Designing a minibinder against a Schinkia azotoformans DUF3828 protein

The target, a DUF3828 domain-containing protein or one domain of it: MSPEKVVTEYFENLIQTKQPDWSYFAKGPNFIMKKLYTAGAKYFEKFIGAQLLTENENKAVVLYAITNTKGEIHRFACTLKKVDGEWKIKTFDNYDIG

The starting minibinder, 92 residues long: MTKKERDKAIENLFKILVMWINFGASKKDLKNVAKVLLRNAENGKEKFIEKLKEILSKFKKKNELSEILIEVAKELGKKDLLKIIKEVKKES

This is the structural model for those sequences.
Amino acid sequence: MSPEKVVTEYFENLIQTKQPDWSYFAKGPNFIMKKLYTAGAKYFEKFIGAQLLTENENKAVVLYAITNTKGEIHRFACTLKKVDGEWKIKTFDNYDIG
Amino acid sequence: MTKKERDKAIENLFKILVMWINFGASKKDLKNVAKVLLRNAENGKEKFIEKLKEILSKFKKKNELSEILIEVAKELGKKDLLKIIKEVKKES
Repeated sequence: MSPEKVVTEYFENLIQTKQPDWSYFAKGPNFIMKKLYTAGAKYFEKFIGAQLLTENENKAVVLYAITNTKGEIHRFACTLKKVDGEWKIKTFDNYDIG
Repeated sequence: MTKKERDKAIENLFKILVMWINFGASKKDLKNVAKVLLRNAENGKEKFIEKLKEILSKFKKKNELSEILIEVAKELGKKDLLKIIKEVKKES
């Protein structure tokens, strides 16, 4: 499954169910981070799309666009790593300034 | 918790706080993230200062971020961190 499809499925499921699926992560977040990711689910309204920015054997960077509950579009980056031949989410870069 | 793990937690908590401010999160939710961040910053002041300076130099909503951190630092009684936040804010 491509890096951009992994990011897309993660967020579409998150928006629909309001529950993060930790199986998408390379390393499961600790209890505090799981709590924060779960609480943040309600602020995402609609996933717009994902675009692969860079990819090599073990690292991919995906740009994605998502709306908040006010309908504002924000763009972020997601870094993925390969774990046992599968792309998994490593980190989110949230420095998008709007 | 090692220094490396503490520094990473501080970086990640800033990323969450920035994202939630951009998404119009409630003040209650923003303050909850800030509480976790400041508790981690108590033993990671160098990384906290580094990331705070970076964010205040380039984040469009930096005033909202600094106000939340100041308010929560006061509520938690973290006087050293409160002084640090005010000094970095003045220099930005």

The target site has a helical side, including Ile32, Met33, Leu36, Tyr37, Gly40, Lys42 and Tyr43. Strands contribute Asn68, His74, Phe76 and Thr91 through Asp93, while loops add Phe44, Asn94 and Ile97. All structures and binding effects here are model predictions, and experiments might show something different.

Each round mutates the working design, the best binder so far, and is judged against it.

Round 1. Q: What does Ala25→Met do in a binder loop? A: Predicted binding is essentially unchanged, so Ala25 stays. Neither version has a reliable placement on the target, leaving no contacts to compare.

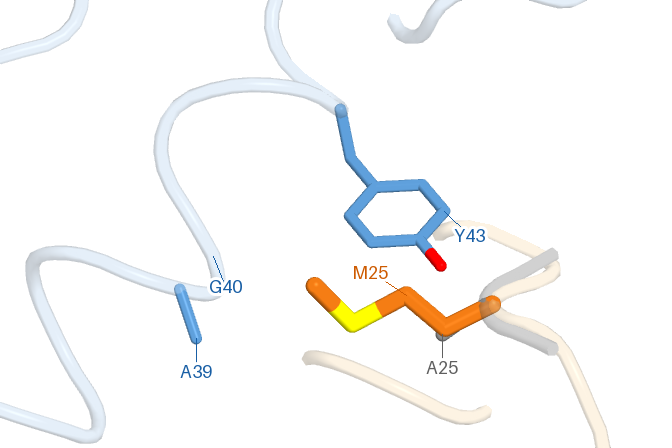
Ala25→Met with target Ala39, Gly40 and Tyr43, showing the old side chain in gray, the new in orange and target residues in blue. Throughout, dashed lines are the polar contacts of just the one model drawn; the text follows the consensus of the predictions, so the two can differ.

Round 2. Q: How does Ile16→Thr + Asp29→Ala fare, in helices 1 and 2? A: It ranks worse and is dropped. The binding arrangement is uncertain before and after, and neither mutation can be blamed individually.

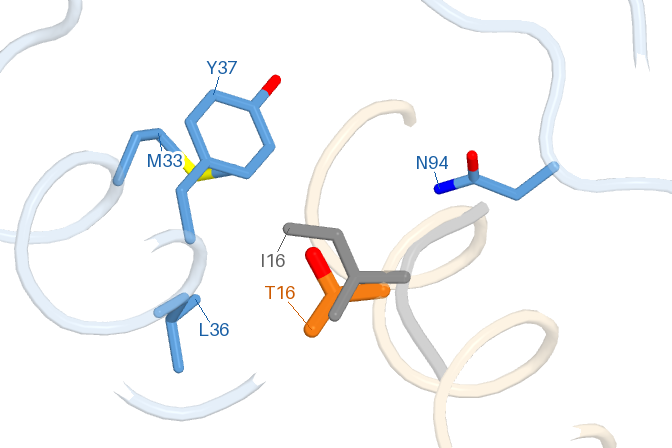
Ile16→Thr with target Met33, Leu36, Tyr37 and Asn94.

Round 3. Q: What about Ile16→Leu in helix 1? A: Predicted affinity increases sharply, and Leu16 enters the working design. The binder now takes a defined position, with Leu16 against target Leu36. Leucine matches isoleucine in size but branches farther from the backbone, which may suit both the helix and this hydrophobic patch.

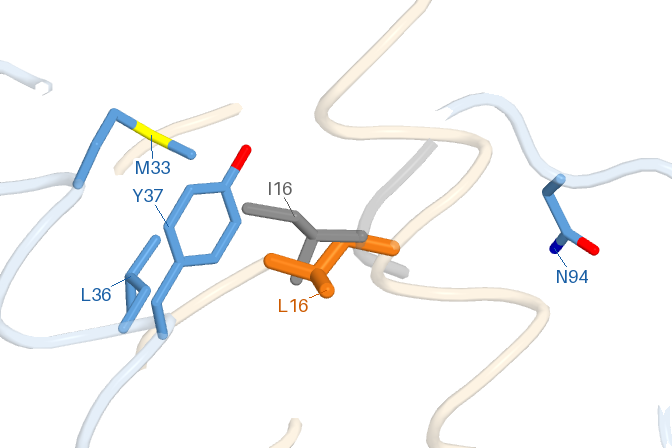
Ile16→Leu with target Met33, Leu36, Tyr37 and Asn94.

Round 4. Q: What follows from Leu13→Tyr + Ala25→Pro, in helix 1 and the loop after it? A: The pair ranks far worse and is discarded. Binder Leu13 rests against target Met33, and binder Ala25 against target Tyr43, but the mutant has no dependable placement. Tyrosine's bulk or proline's backbone constraint could be responsible.

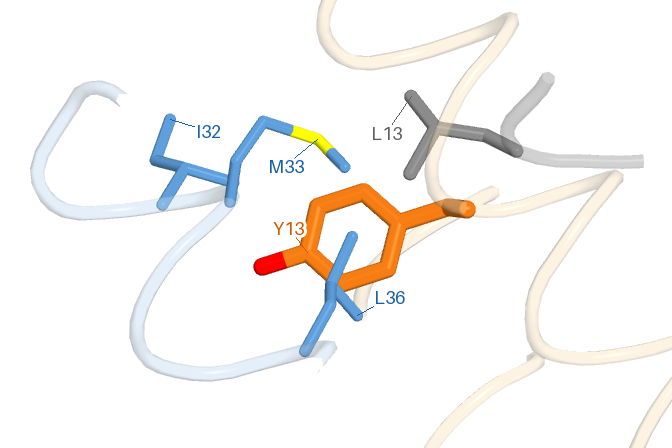
Leu13→Tyr with target Ile32, Met33 and Leu36.

Round 5. Q: How does Phe23→Glu + Leu82→Lys compare, in helices 1 and 5? A: Predicted binding is greatly reduced, and neither is kept. Binder Phe23 nestles among target Tyr43, Phe44, Asn68, His74 and Phe76, whereas binder Leu82 makes no consistent target contact. The mutant loses its defined position, with Glu23 the likelier cause.

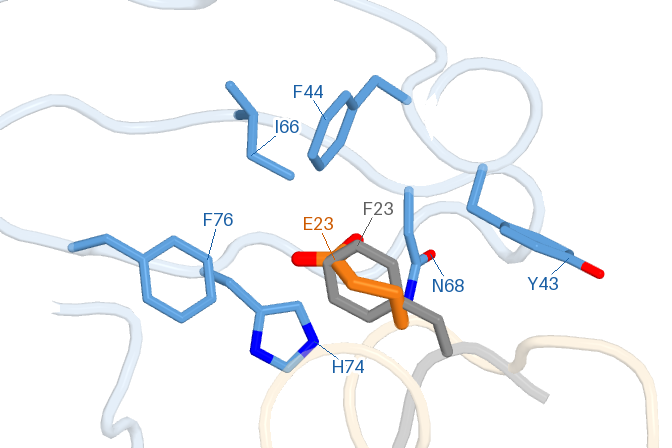
Phe23→Glu with target Tyr43, Phe44, Ile66, Asn68, His74 and Phe76.

Round 6. Q: And Phe23→Glu alone? A: It is computed to be strongly unfavorable, so Phe23 stays. This mutation is enough to unsettle the modelled complex, probably because it puts a charge, which is costly to strip of water, into a largely aromatic pocket.

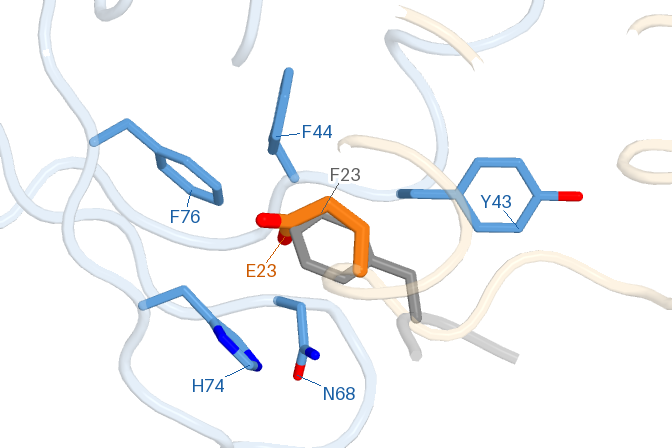
Phe23→Glu with target Tyr43, Phe44, Asn68, His74 and Phe76.

Round 7. Q: What does Lys15→Phe do in helix 1? A: It ranks about the same, and Lys15 remains. The lysine forms a salt bridge with target Asp93 and a backbone hydrogen bond to target Asn94. Phenylalanine instead lies against target Phe76, Phe92, Asp93 and Asn94, while binder Lys58 gains contact with target Ile97. New packing may offset the lost polar bonds.

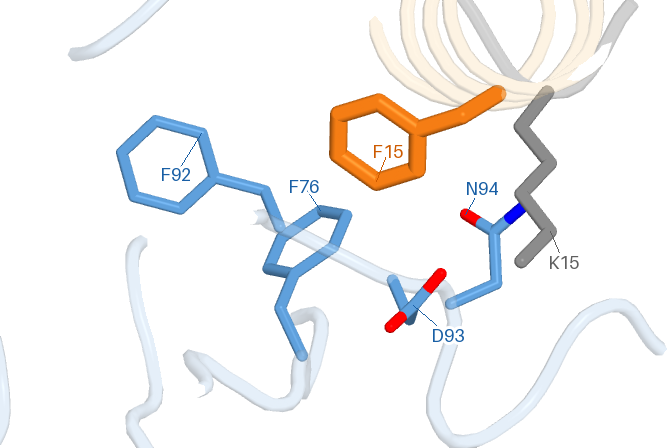
Lys15→Phe with target Phe76, Phe92, Asp93 and Asn94.

Round 8. Q: How does the loop respond to Ala25→Gln? A: Predicted affinity decreases steeply, and the mutation is dropped. Alanine sits against target Tyr43, but with glutamine the binder has no clear placement. This spot may lack room for a longer side chain. Methionine's neutral result says little here, since that binder had no defined fit to lose.

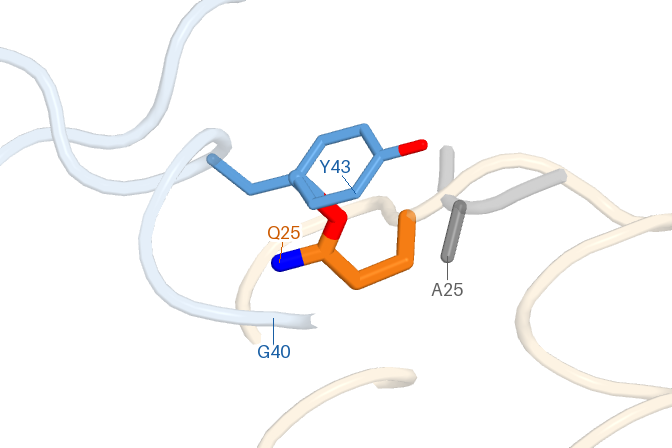
Ala25→Gln with target Gly40 and Tyr43.

Round 9. Q: What comes of Asn12→Glu in helix 1? A: Predicted binding is improved, and Glu12 is carried forward. Asparagine has no lasting target contact, and glutamate only grazes target Met33, Tyr37, Thr91 and Phe92. Binder Lys58 also meets target Ile97, but that happens without benefit in round 7, so the contacts do not clearly explain the gain.

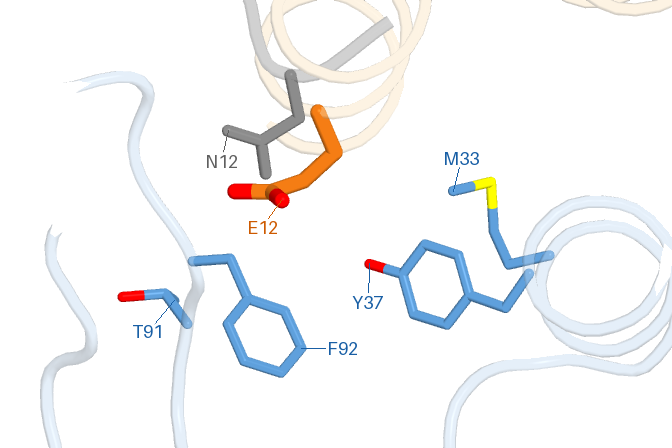
Asn12→Glu with target Met33, Tyr37, Thr91 and Phe92.

Round 10. Q: How does Trp20→Phe + Phe23→Ile fare in helix 1? A: It ranks better, and both join the working design. Binder Trp20 covers target Leu36, Ala39 and Gly40, while its smaller replacement meets only Gly40. Binder Ile23 retains packing with target Tyr43, Phe44 and Phe76, loses His74 and makes a backbone hydrogen bond to Asn68. Binder Glu12 gains a hydrogen bond to target Thr91. Smaller hydrophobic side chains may seat the helix better, though neither mutation can be credited alone.

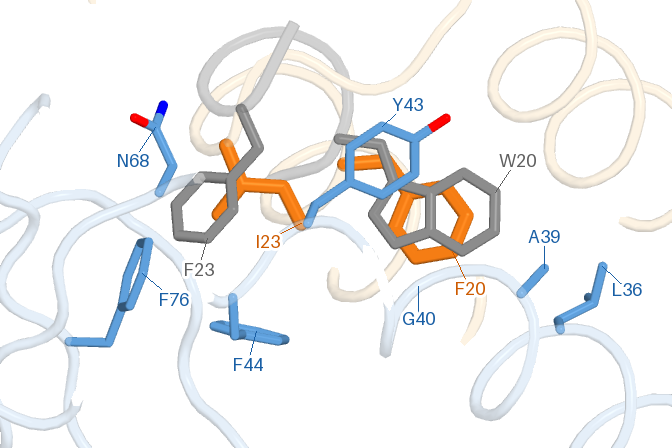
Trp20→Phe + Phe23→Ile with target Leu36, Gly40, Tyr43, Phe44, Asn68 and Phe76.

Round 11. Q: What about Asp29→Met in helix 2? A: It ranks far worse, so Asp29 stays. Aspartate forms a salt bridge with target Lys42 and a hydrogen bond to target Tyr43, which methionine trades for contact with target Leu36 and Ala39. Binder Met19 gains target Phe92, while binder Val36 loses target Leu36. The new hydrophobic contacts apparently cannot replace a well-matched polar anchor.

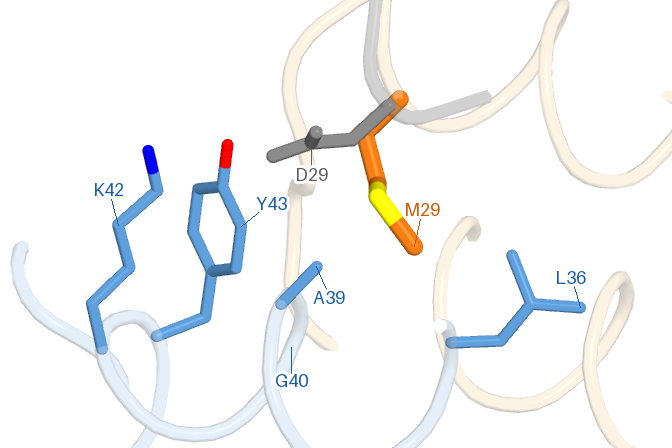
Asp29→Met with target Leu36, Ala39, Lys42 and Tyr43.

Round 12. Q: What does Glu12→Val do in helix 1? A: Predicted binding is about unchanged, and Glu12 remains. Valine gives up the hydrogen bond to target Thr91 and only brushes target Met33 and Tyr37, while binder Met19 picks up target Phe92. That hydrogen bond therefore seems dispensable.

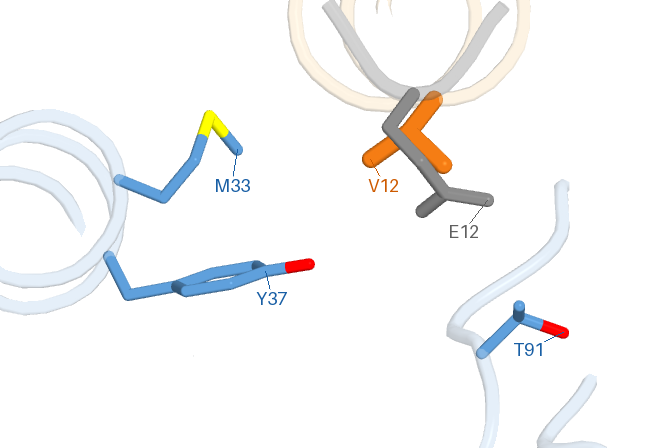
Glu12→Val with target Met33, Tyr37 and Thr91.

Round 13. Q: How does Asn22→Ile compare, also in helix 1? A: It is computed to be favorable and is kept. Isoleucine preserves the backbone hydrogen bond to target His74 and the contact with target Phe76. It loses asparagine's hydrogen bond to the backbone of target Asn94 but adds packing against His74. Binder Lys60 also gains a backbone-to-backbone hydrogen bond with target Ile97. A nonpolar side chain plausibly suits the neighboring rings better.

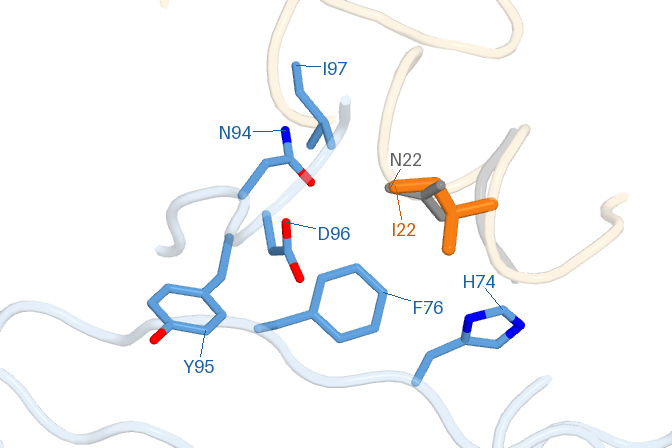
Asn22→Ile with target His74, Phe76, Asn94 and Ile97.

Round 14. Q: What follows from Lys58→Thr in helix 3? A: Predicted affinity holds roughly steady, and Lys58 stays. Lysine leans on target Ile97, while the shorter threonine scarcely reaches target Ile97 and Gly98, suggesting that this side-chain contact contributes little.

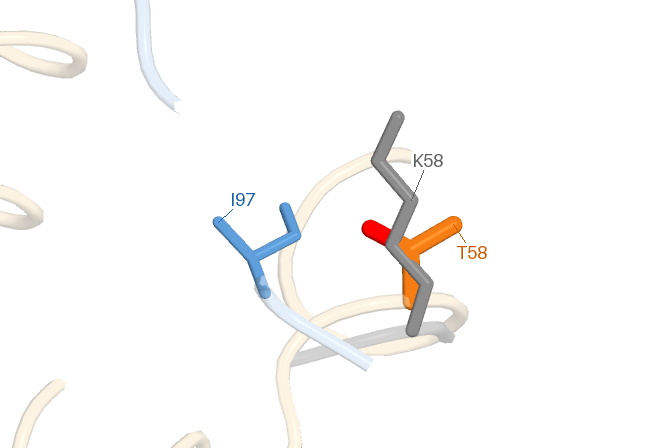
Lys58→Thr with target Ile97.

Round 15. Q: What about Ile22→Tyr + Lys60→Tyr, in helix 1 and a loop? A: Predicted binding is reduced, and both are dropped. Binder Tyr22 keeps target His74 and Phe76, adding contact with Asp96 and a backbone hydrogen bond to Asn68. However, binder Tyr60 loses lysine's hold on target Ile97 and Gly98. The hydrogen bonds from binder Glu12 to target Thr91 and binder Ile23 to target Asn68 also disappear. Either ring might shift the fit.

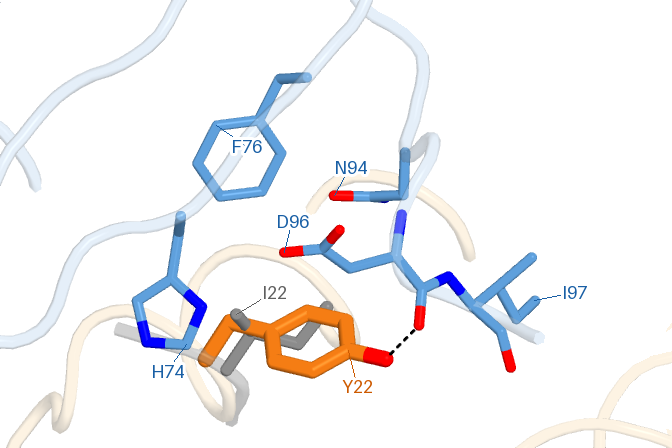
Ile22→Tyr with target His74, Phe76, Asn94, Asp96 and Ile97.

Round 16. Q: What does Ile23→Asp do in helix 1? A: Predicted affinity decreases greatly, so Ile23 stays. Aspartate touches target Tyr43 and Asn68 but loses Phe44 and Phe76. Binder Ile22 also loses target Phe76 and its backbone bond to His74, and binder Lys15 loses its backbone bond to target Asn94. As with glutamate, negative charge appears poorly suited to this pocket.

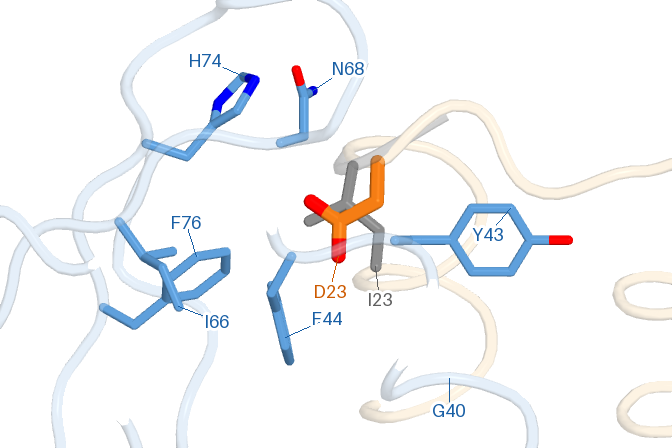
Ile23→Asp with target Tyr43, Phe44, Asn68, His74 and Phe76.

The best design overall emerges in round 13 and carries Asn12→Glu + Ile16→Leu + Trp20→Phe + Asn22→Ile + Phe23→Ile. It ranks far better than the start and has a confidently predicted interface.

Its sequence: MTKKERDKAIEELFKLLVMFIIIGASKKDLKNVAKVLLRNAENGKEKFIEKLKEILSKFKKKNELSEILIEVAKELGKKDLLKIIKEVKKES

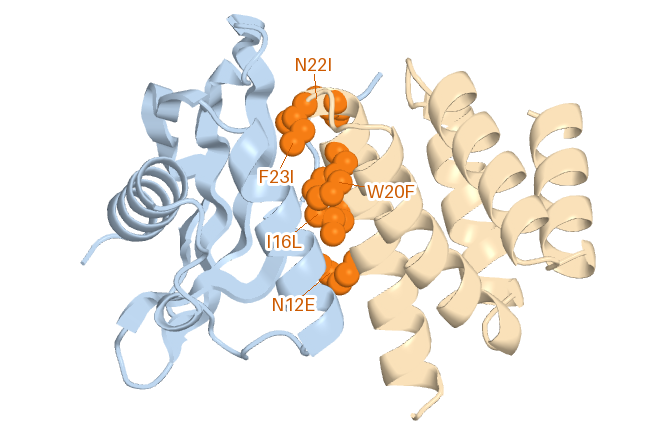
The whole final complex, with the target pale blue, the binder pale orange and side chains that differ from the start as orange spheres.

For this target, the predictions favor a binder whose first helix presents a hydrophobic face. Binder Leu13, Leu16 and Phe20 cover target Met33, Leu36, Tyr37 and Gly40, with leucine much preferred to isoleucine at position 16. Binder Met19, Ile22 and Ile23 gather around target Phe76, and Ile23 also reaches target Tyr43 and Phe44. From helix 2, binder Val33 and Val36 add contact with target Leu36, though neither is tested by mutation.

Around that face, the predictions favor a small alanine at binder position 25 and an aspartate at 29 to pair with target Lys42 and Tyr43. The backbone of binder Lys60 holds target Ile97, while binder positions 12, 15 and 58 each tolerate a quite different side chain. The choices to avoid are an acidic residue at 23, glutamine at 25 and trading the polar anchor at 29 for a hydrophobic group. Tyrosine at 13, 22 or 60, threonine at 16 and proline at 25 also warrant caution, although each is tested only as part of a pair.